# Reshaping a minibinder against a Lactobacillaceae metal-binding protein

An aspartate sits on one helix of our target, a metal-binding protein from Lactobacillaceae. The starting design, a three-helix minibinder of 65 residues, met it in two ways, pressing a leucine against it and pairing an arginine with its negative charge.

Target sequence: MKWSFENLQGYKDKPYEESAVLDLKQDLKERYPDEILDATPLNVSISSIANDGDVIIDADIKGSITVPSSRSLVPVEIPLDFHVNEVYVNTNAALNRYDEEVVALLIDESGMIDFDKAVVDNVIVQIPMQVLSPDEKNGKQMPSGNDWNVVSEDDFDHQKENAKKVDPRFASLKNFYSSNNDET

Starting binder: SIEAYRLALMILLKLQRAIDSGAATEAYIDYSYSKNKKLVEKYPDDRYINKYFQELQDRIAAHLS

Predicted starting complex, target first:
């Protein structure tokens, strides 16, 4: 999905609306090779309106991605159904109208908005901090039997080598567990 | 919070996009980098924040060279 910034500036009263199916699997894997194993085609529906010469794009994105489990690196499919809001501007002065919490971007000399890049980045941000397979979710029960010494050792679990301080997303893709290099 | 984490990550990635597009001025990069650094300091042990902050620093160094 790519548009002329100048053309979208013309939609001041009535939004420009577009829907497309984007095949961004290769883009995702090239940009985020450690996080993305696979992706379905993404259904992207946008609504774009101009305000004071700025272009405001709202999008709904649906599909799924496949990422490594945080624990074992087995492939896990994550459903995607989320909303994006991004602002595009053509001057640095316009960019300064927005707080840092707003995703506002200055257009380049081409005068084109490449929204595929926005979709790629927003997909990666949707990955949960911990990704577990269905089998891994079921394996979390650890009854020590009683409230004996196992609890005190578990109280030092995050001393187990910083591996437990690592966010489960850090255990994503083969970077950690592949550098330990076990057979899956 | 998860929303604050996602926002911090998105702010990192948007500055990378701005540099990669060639549209970012040195003044904007400098301003936005100082704000990104404050957000990164909230997540000192997060691998993804640290990874993408390092990538941002590499892009800034290449842009200035």
């Amino acid at each position: 999905m790519k548009w002329s910034f100048e053309n979208l500036q013309g939609y001041k009263d009535k939004p420009y609306e577009e829907s497309a199916v984007l095949d961004l699997k290769q883009d995702l894997k090239e940009r985020y090779p450690d996080e993305i194993l696979d992706a379905t085609p993404l259904n992207v529906s946008i609504s774009s309106i101009a305000n004071d010469g700025d272009v405001i794009i709202d999008a709904d994105i649906k599909g799924s991605i496949t990422v490594p489990s945080s624990r074992s690196l087995v492939p896990v499919e994550i459903p995607l159904d989320f909303h994006v809001n991004e602002v595009y501007v053509n001057t640095n002065a316009a960019l300064n109208r927005y707080d840092e919490e707003v995703v506002a971007l200055l257009i380049d000399e081409s005068g084109m908005i490449d929204f595929d890049k926005a979709v790629v980045d927003n997909v990666i941000v949707q990955i949960p901090m911990q990704v577990l397979s269905p089998d891994e979710k079921n394996g979390k029960q650890m009854p020590s039997g009683n409230d004996w010494n196992v609890v005190s050792e578990d109280d030092f679990d995050h001393q187990k080598e910083n591996a437990k301080k690592v966010d489960p997303r850090f255990a994503s893709l083969k970077n950690f567990y592949s550098s330990n290099n076990d057979e899956t | 919070s998860i929303e604050a984490y996602r926002l911090a990550l998105m702010i990192l990635l948007k500055l990378q996009r701005a540099i990669d597009s060639g549209a970012a001025t040195e003044a904007y990069i400098d301003y936005s980098y100082s704000k990104n650094k404050k957000l990164v300091e909230k997540y000192p042990d997060d691998r993804y924040i640290n990874k993408y902050f390092q990538e941002l620093q590499d892009r800034i160094a290449a842009h200035l060279s």

Nothing here was measured; every structure and outcome was a computed prediction. A script chose the substitutions and applied them to the current lead, the best design so far.

## Tyrosine 5 to aspartate, aspartate 46 to valine

With these substitutions, predicted affinity fell far below the starting design's. Neither original residue had steadily touched the target, yet the variant could not be placed reliably. The contacts did not explain the loss.

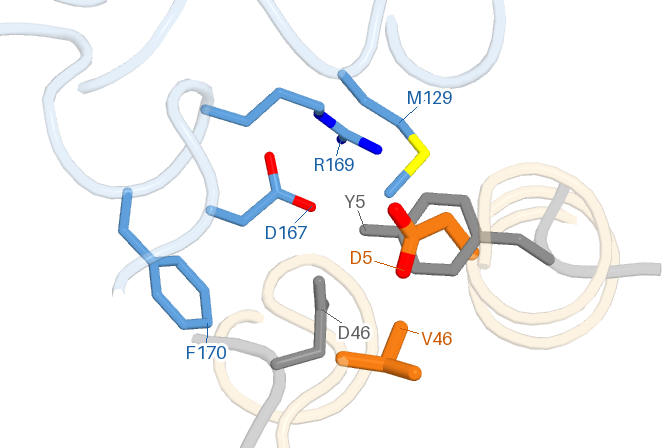
Asp5 and Val46 overlaid on the earlier pose near target Met129 and Phe170, with old side chains gray, new ones orange and target residues blue. Each close-up shows one of several predicted models, with close polar atoms joined by dashes; the discussion ignores those that don't recur across predictions.

## Methionine 10 to tyrosine, aspartate 46 to tyrosine

Modelled with the target, this variant seemed a much weaker binder, and its position was uncertain. The binder's Met10 had nestled against target Val103, Asn122 and Val125. A rigid ring may fit poorly where flexible methionine lay, although losing the loop's Asp46 could also have mattered.

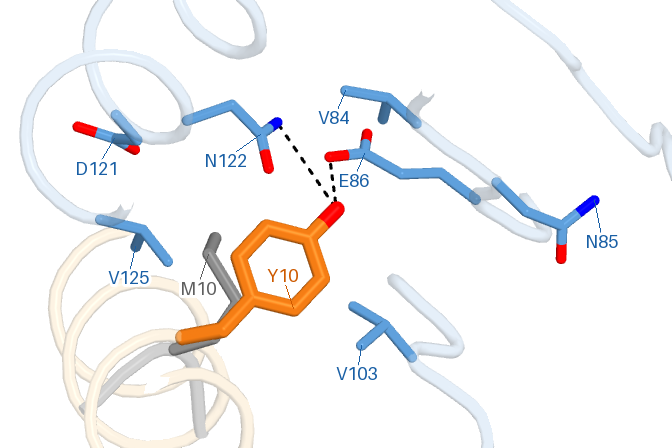
Methionine 10 to tyrosine, with target Val103, Asn122 and Val125.

## Leucine 7 to histidine, leucine 13 to histidine

The computed effect of the histidines was strongly unfavorable, and no dependable complex emerged. On the binder's first helix, Leu7 had rested against target Glu101, and Leu13 against target Tyr32 and Asp121. Polar rings probably replaced that hydrocarbon packing poorly at one or both positions.

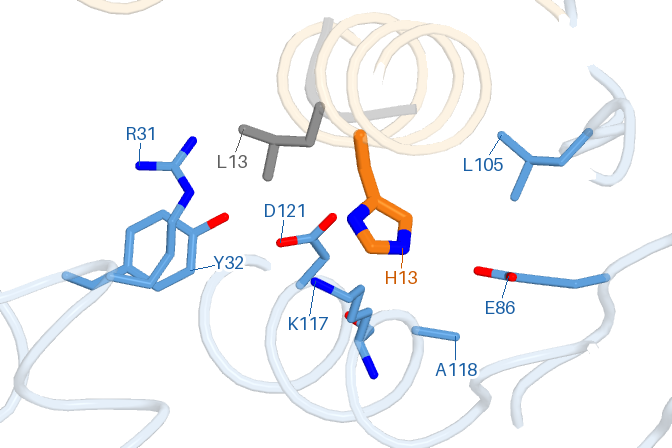
Leucine 13 to histidine on the earlier pose, with target Tyr32 and Asp121.

## Arginine 6 to glutamine, lysine 37 to arginine

For this design, expected binding was stronger than the starting binder's, making it the current lead. Gln6 kept arginine's contact with target Val125, while Arg37 only grazed target Asn181. The binder shifted, bringing Leu13 against target Ile124 and Asn36 against target Glu100, while Arg17 left target Leu105. The gain may have come from this reseating.

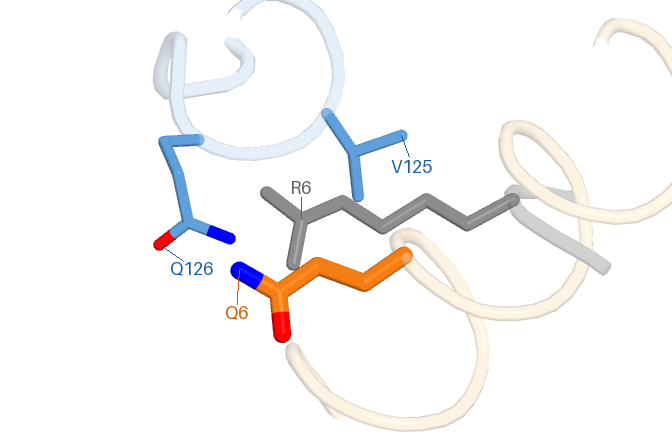
Arginine 6 to glutamine, with target Val125 and Gln126.

## Serine 32 to lysine, glutamine 54 to glutamate

According to the prediction, this variant bound far worse than the current lead, with no clear placement. The binder's Ser32 had hydrogen-bonded to target Glu100, whereas Gln54 had no regular partner. Lysine complements glutamate's charge but may have been too long here.

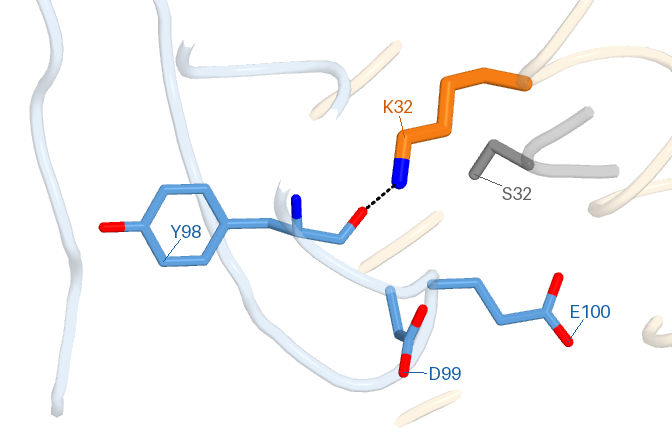
Serine 32 to lysine, with target Tyr98, Asp99 and Glu100.

## Lysine 14 to arginine, arginine 17 to tyrosine

These first-helix changes sent predicted affinity sharply down and left the docking unresolved. The binder's Lys14 had bonded to the backbone of target Glu100 and Val102 and paired with Glu100's charge. Its Arg17 had formed salt bridges with target Glu86 and Asp121. Neutral tyrosine cannot replace those bridges, a plausible part of the loss.

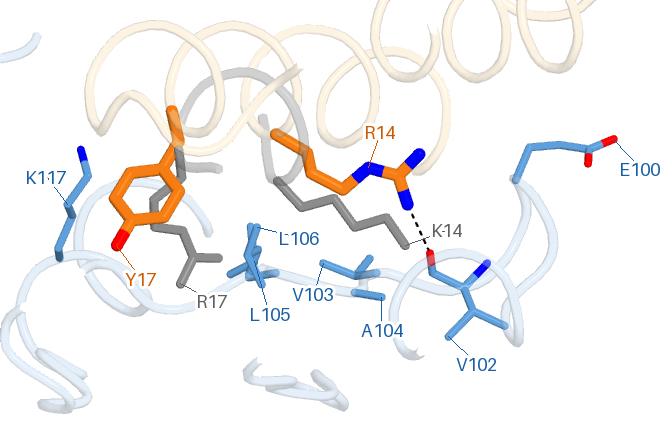
Lysine 14 to arginine and arginine 17 to tyrosine, with target Glu100, Val102 and Lys117.

## Glutamine 6 to methionine, arginine 37 to glycine

In the model, this design appeared much weaker and found no convincing position. The binder's Gln6 had leaned on target Val125, and Arg37 had hardly reached the target. Glycine may have loosened the second helix, though methionine's share was not isolated.

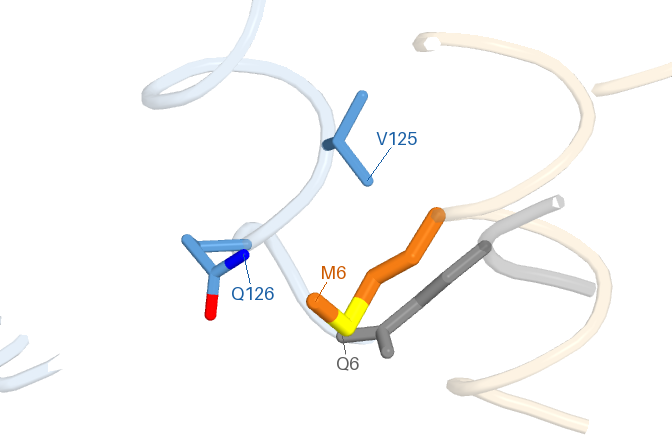
Glutamine 6 to methionine on the earlier pose, with target Val125 and Gln126.

## Serine 32 to asparagine, glutamine 57 to phenylalanine

This pair had a large unfavorable effect on predicted binding. The binder moved, losing Ser32's hydrogen bond to target Glu100 and Gln57's packing against target Leu173. Neither replacement found a lasting partner, suggesting that a hydrophobic ring near a hydrophobic surface does not guarantee a fit.

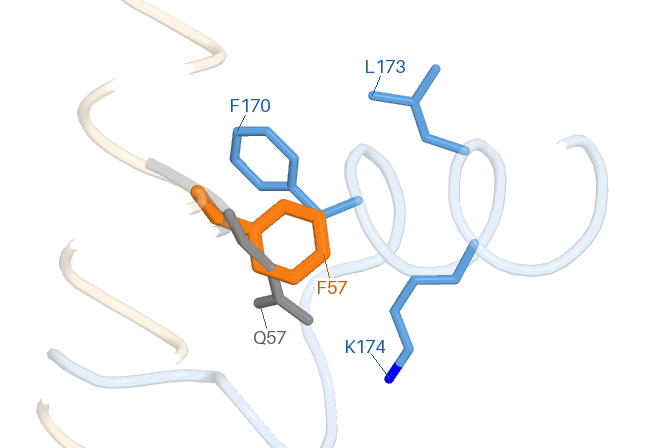
Glutamine 57 to phenylalanine, with target Phe170, Leu173 and Lys174.

## Arginine 37 to lysine, glutamate 55 to glutamine

Here binding was expected to be weaker than the current lead's. Neutralizing the binder's Glu55 removed its salt bridge to target Arg31, and restoring Lys37 ended the faint touch on target Asn181. The binder also slid out of packing contacts with target Asp108 and Glu100. The lost charge pair was a likely contributor.

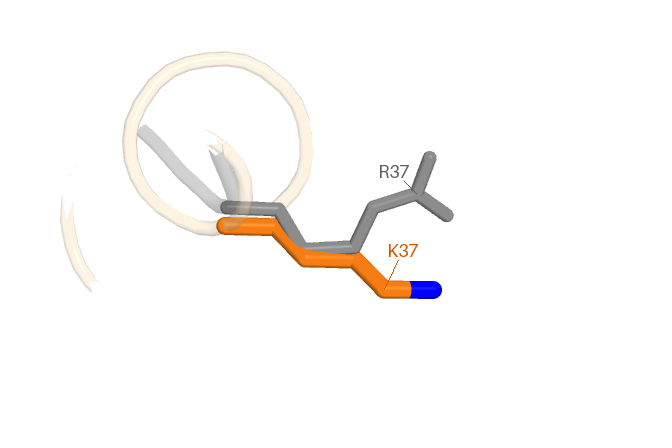
Arginine 37 to lysine, with the old binder overlaid on the new pose and no target residue close enough to draw.

## Leucine 7 to phenylalanine, aspartate 30 to glutamate

The prediction had this variant binding worse than the current lead. The binder's Phe7 still met target Glu101, and Glu30 gained a hydrogen bond to target Asn175. Contacts also formed with target Phe170, but some with target Glu100 and Asp108 disappeared, including Lys14's bond to the Glu100 backbone. The new contacts apparently did not repay the losses.

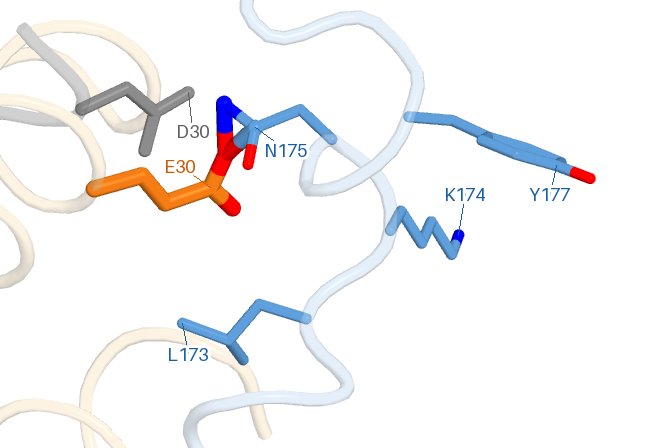
Aspartate 30 to glutamate, with target Asn175 and Tyr177.

## Arginine 17 to lysine, arginine 59 to glycine

Replacing these arginines made computed affinity drop steeply, with no trustworthy pose. Lysine kept the charge at binder position 17 but lacked the broad, forked tip that had spanned target Glu86 and Asp121. Gly59 removed a possible repulsion from target Arg31 but may have destabilized the binder's third helix. Either substitution could have been responsible.

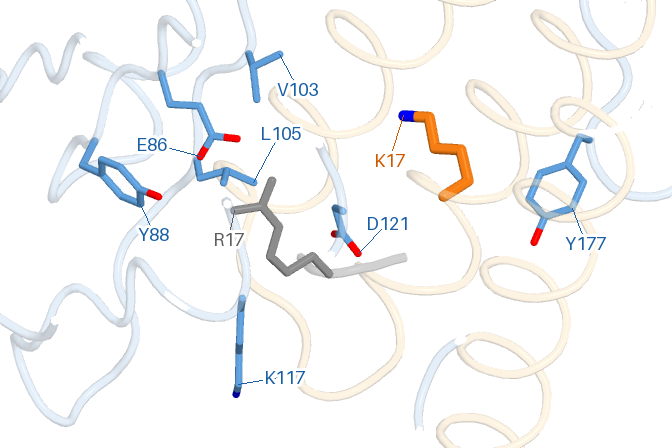
Arginine 17 to lysine on the earlier pose, with target Glu86 and Asp121.

## Serine 34 to asparagine, tyrosine 52 to aspartate

Once modelled, this design looked far weaker and could not be docked with confidence. The binder's Ser34 had no stable contact, but Tyr52 had lain against target Tyr32 and Ile124 and hydrogen-bonded to target Glu35. Aspartate probably sacrificed that packing while bringing negative charges together.

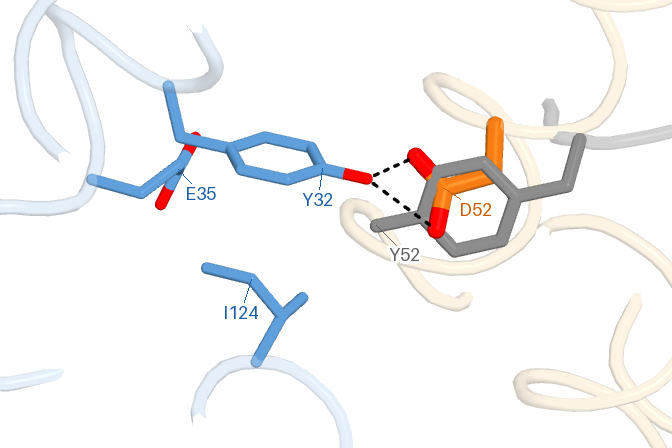
Tyrosine 52 to aspartate, with target Tyr32, Glu35 and Ile124.

## Glutamine 6 to tyrosine, lysine 35 to valine

The predicted effect of these substitutions was heavily unfavorable, leaving the complex ill-defined. The binder's Gln6 had touched target Val125, and Lys35 had lain along target Glu100. Valine lacks lysine's reach and complementary charge, and tyrosine may have been too bulky.

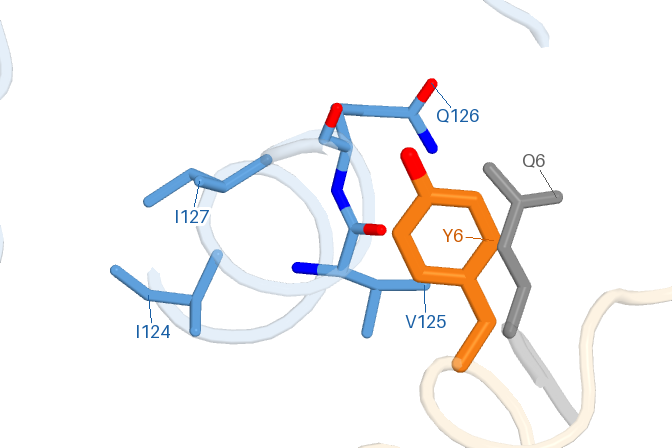
Glutamine 6 to tyrosine on the earlier pose, with target Val125 and Gln126.

## Tyrosine 52 to histidine, leucine 64 to glycine

Expected binding for this variant was weaker than the current lead's. The binder's His52 preserved the contact with target Tyr32 and the hydrogen bond to target Glu35, but missed target Ile124. Lys14 also lost its bond to the target's Glu100 backbone. The smaller ring seemed a partial substitute, though Gly64, which made no steady contact, might have frayed the binder's end.

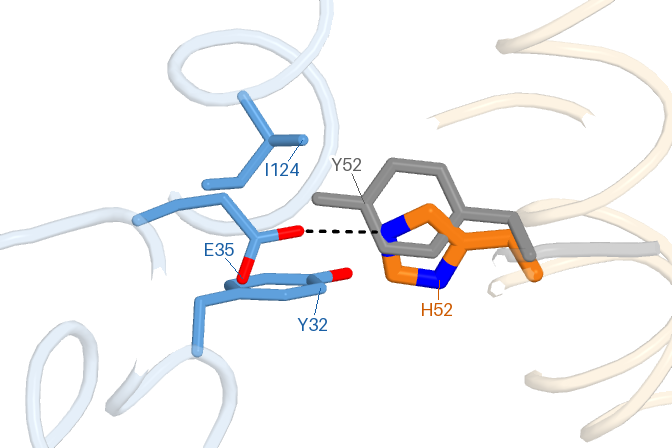
Tyrosine 52 to histidine, with target Tyr32, Glu35 and Ile124.

## Leucine 7 to isoleucine, glutamate 55 to phenylalanine

By the prediction, this design bound much worse, with no settled position. Phenylalanine could not reproduce the salt bridge from binder Glu55 to target Arg31. Isoleucine, which branches nearer the backbone than leucine, may also have disturbed the packing against target Glu101.

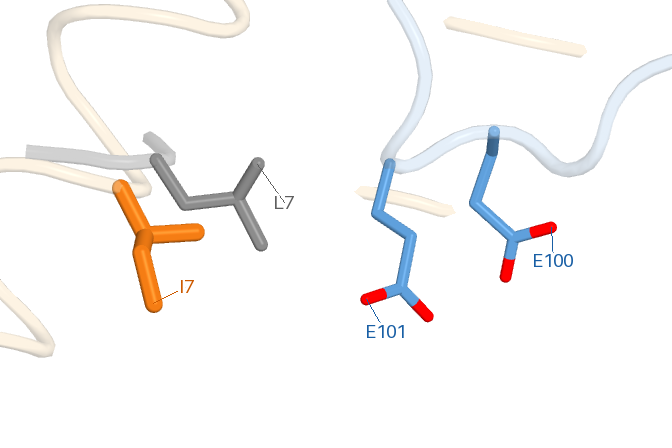
Leucine 7 to isoleucine, with target Glu100 and Glu101.

## Glutamine 6 to isoleucine, asparagine 36 to tyrosine

With this pair installed, modelled affinity plunged and the binder's placement became doubtful. Its Asn36 had nestled against target Glu100 and hydrogen-bonded to it, an arrangement tyrosine may have been too large to keep. Branched Ile6 might also have sat awkwardly beside target Val125.

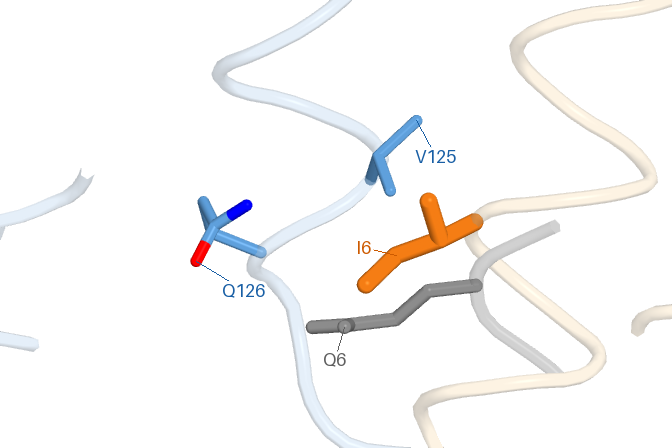
Glutamine 6 to isoleucine on the earlier pose, with target Val125 and Gln126.

## Glutamine 6 to lysine, glutamine 57 to isoleucine

Modelled in the complex, this variant seemed a far stronger binder and became the current lead. Lys6 stayed against target Val125, while Ile57 reached target Phe170 as well as Leu173, plausibly a better match for that hydrophobic patch than polar glutamine.

The binder shifted too. Lys14 gained a salt bridge to target Glu86 and released the target's Glu100 backbone, Ile11 replaced Met10 against target Val103, and Leu13 left target Ile124. Neither substitution was tested alone, so the credit belonged to the pair.

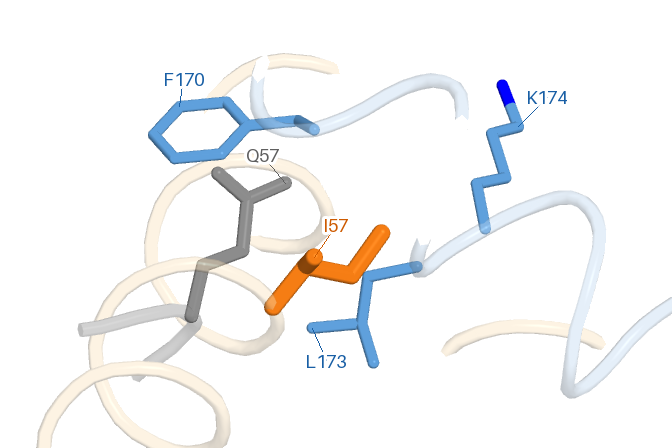
Glutamine 57 to isoleucine, with target Phe170, Leu173 and Lys174.

## Isoleucine 11 to tyrosine, aspartate 58 to isoleucine

Against the new lead, the computed effect was severely unfavorable. The binder's Tyr11 lost isoleucine's contact with target Val103, and position 58 remained unengaged. Lys14 lost both its bridge to target Glu86 and its bond to the target's Val103 backbone. The larger ring may have displaced the first helix, at a cost that fresh packing elsewhere did not cover.

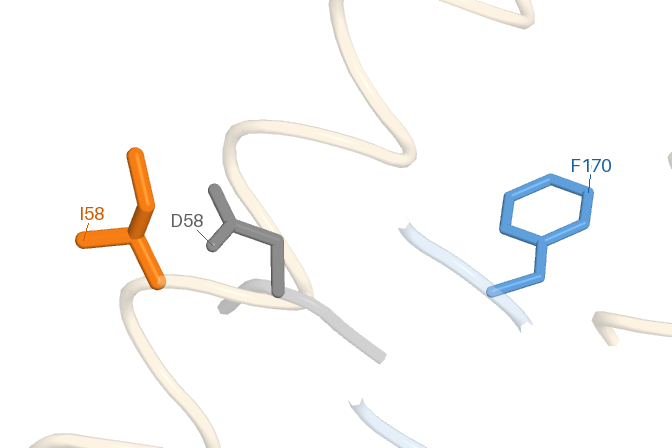
Aspartate 58 to isoleucine, with target Phe170.

## What this target wants from a binder

The best design came from glutamine 6 to lysine with glutamine 57 to isoleucine, and it retained the earlier lysine 37 to arginine. Differing from the start only in Lys6, Arg37 and Ile57, it was predicted to bind far better, with a confidently modelled interface.

Final binder: SIEAYKLALMILLKLQRAIDSGAATEAYIDYSYSKNRKLVEKYPDDRYINKYFQELIDRIAAHLS

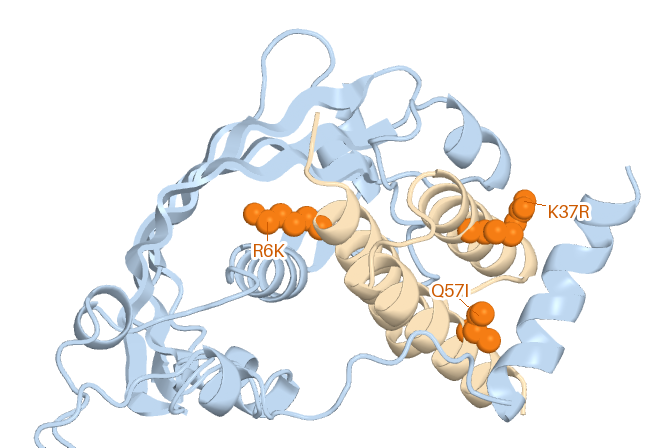
The final complex, with the target pale blue, the binder pale orange and side chains that differ from the start as orange spheres.

Because substitutions came in pairs, preferences at single positions remain inferences. The predictions favored a first helix with nonaromatic hydrophobic side chains at 7, 10, 11 and 13, along a target surface that included Tyr32, Val103 and Val125. Beside them, Lys14 and Arg17 supplied positive charge to target Glu86, with Arg17 also bridging target Asp121. Binder position 6 did best with a long, polar-tipped side chain; designs with methionine, tyrosine or isoleucine there all fared badly.

On the binder's second helix, Tyr28, Tyr31 and Lys35 hydrogen-bonded to the backbone of the target loop from Glu100 to Ala104. On the third, the predictions favored isoleucine at 57 against target Phe170 and Leu173. They also favored keeping the binder's Ser32, Tyr52 and Glu55, although these were not among the final contacts.

The changes to avoid, by these predictions, were glycine in helices, removal of salt-bridging charges and extra aromatic bulk: every design that introduced a ring was predicted to bind more weakly than the lead it came from.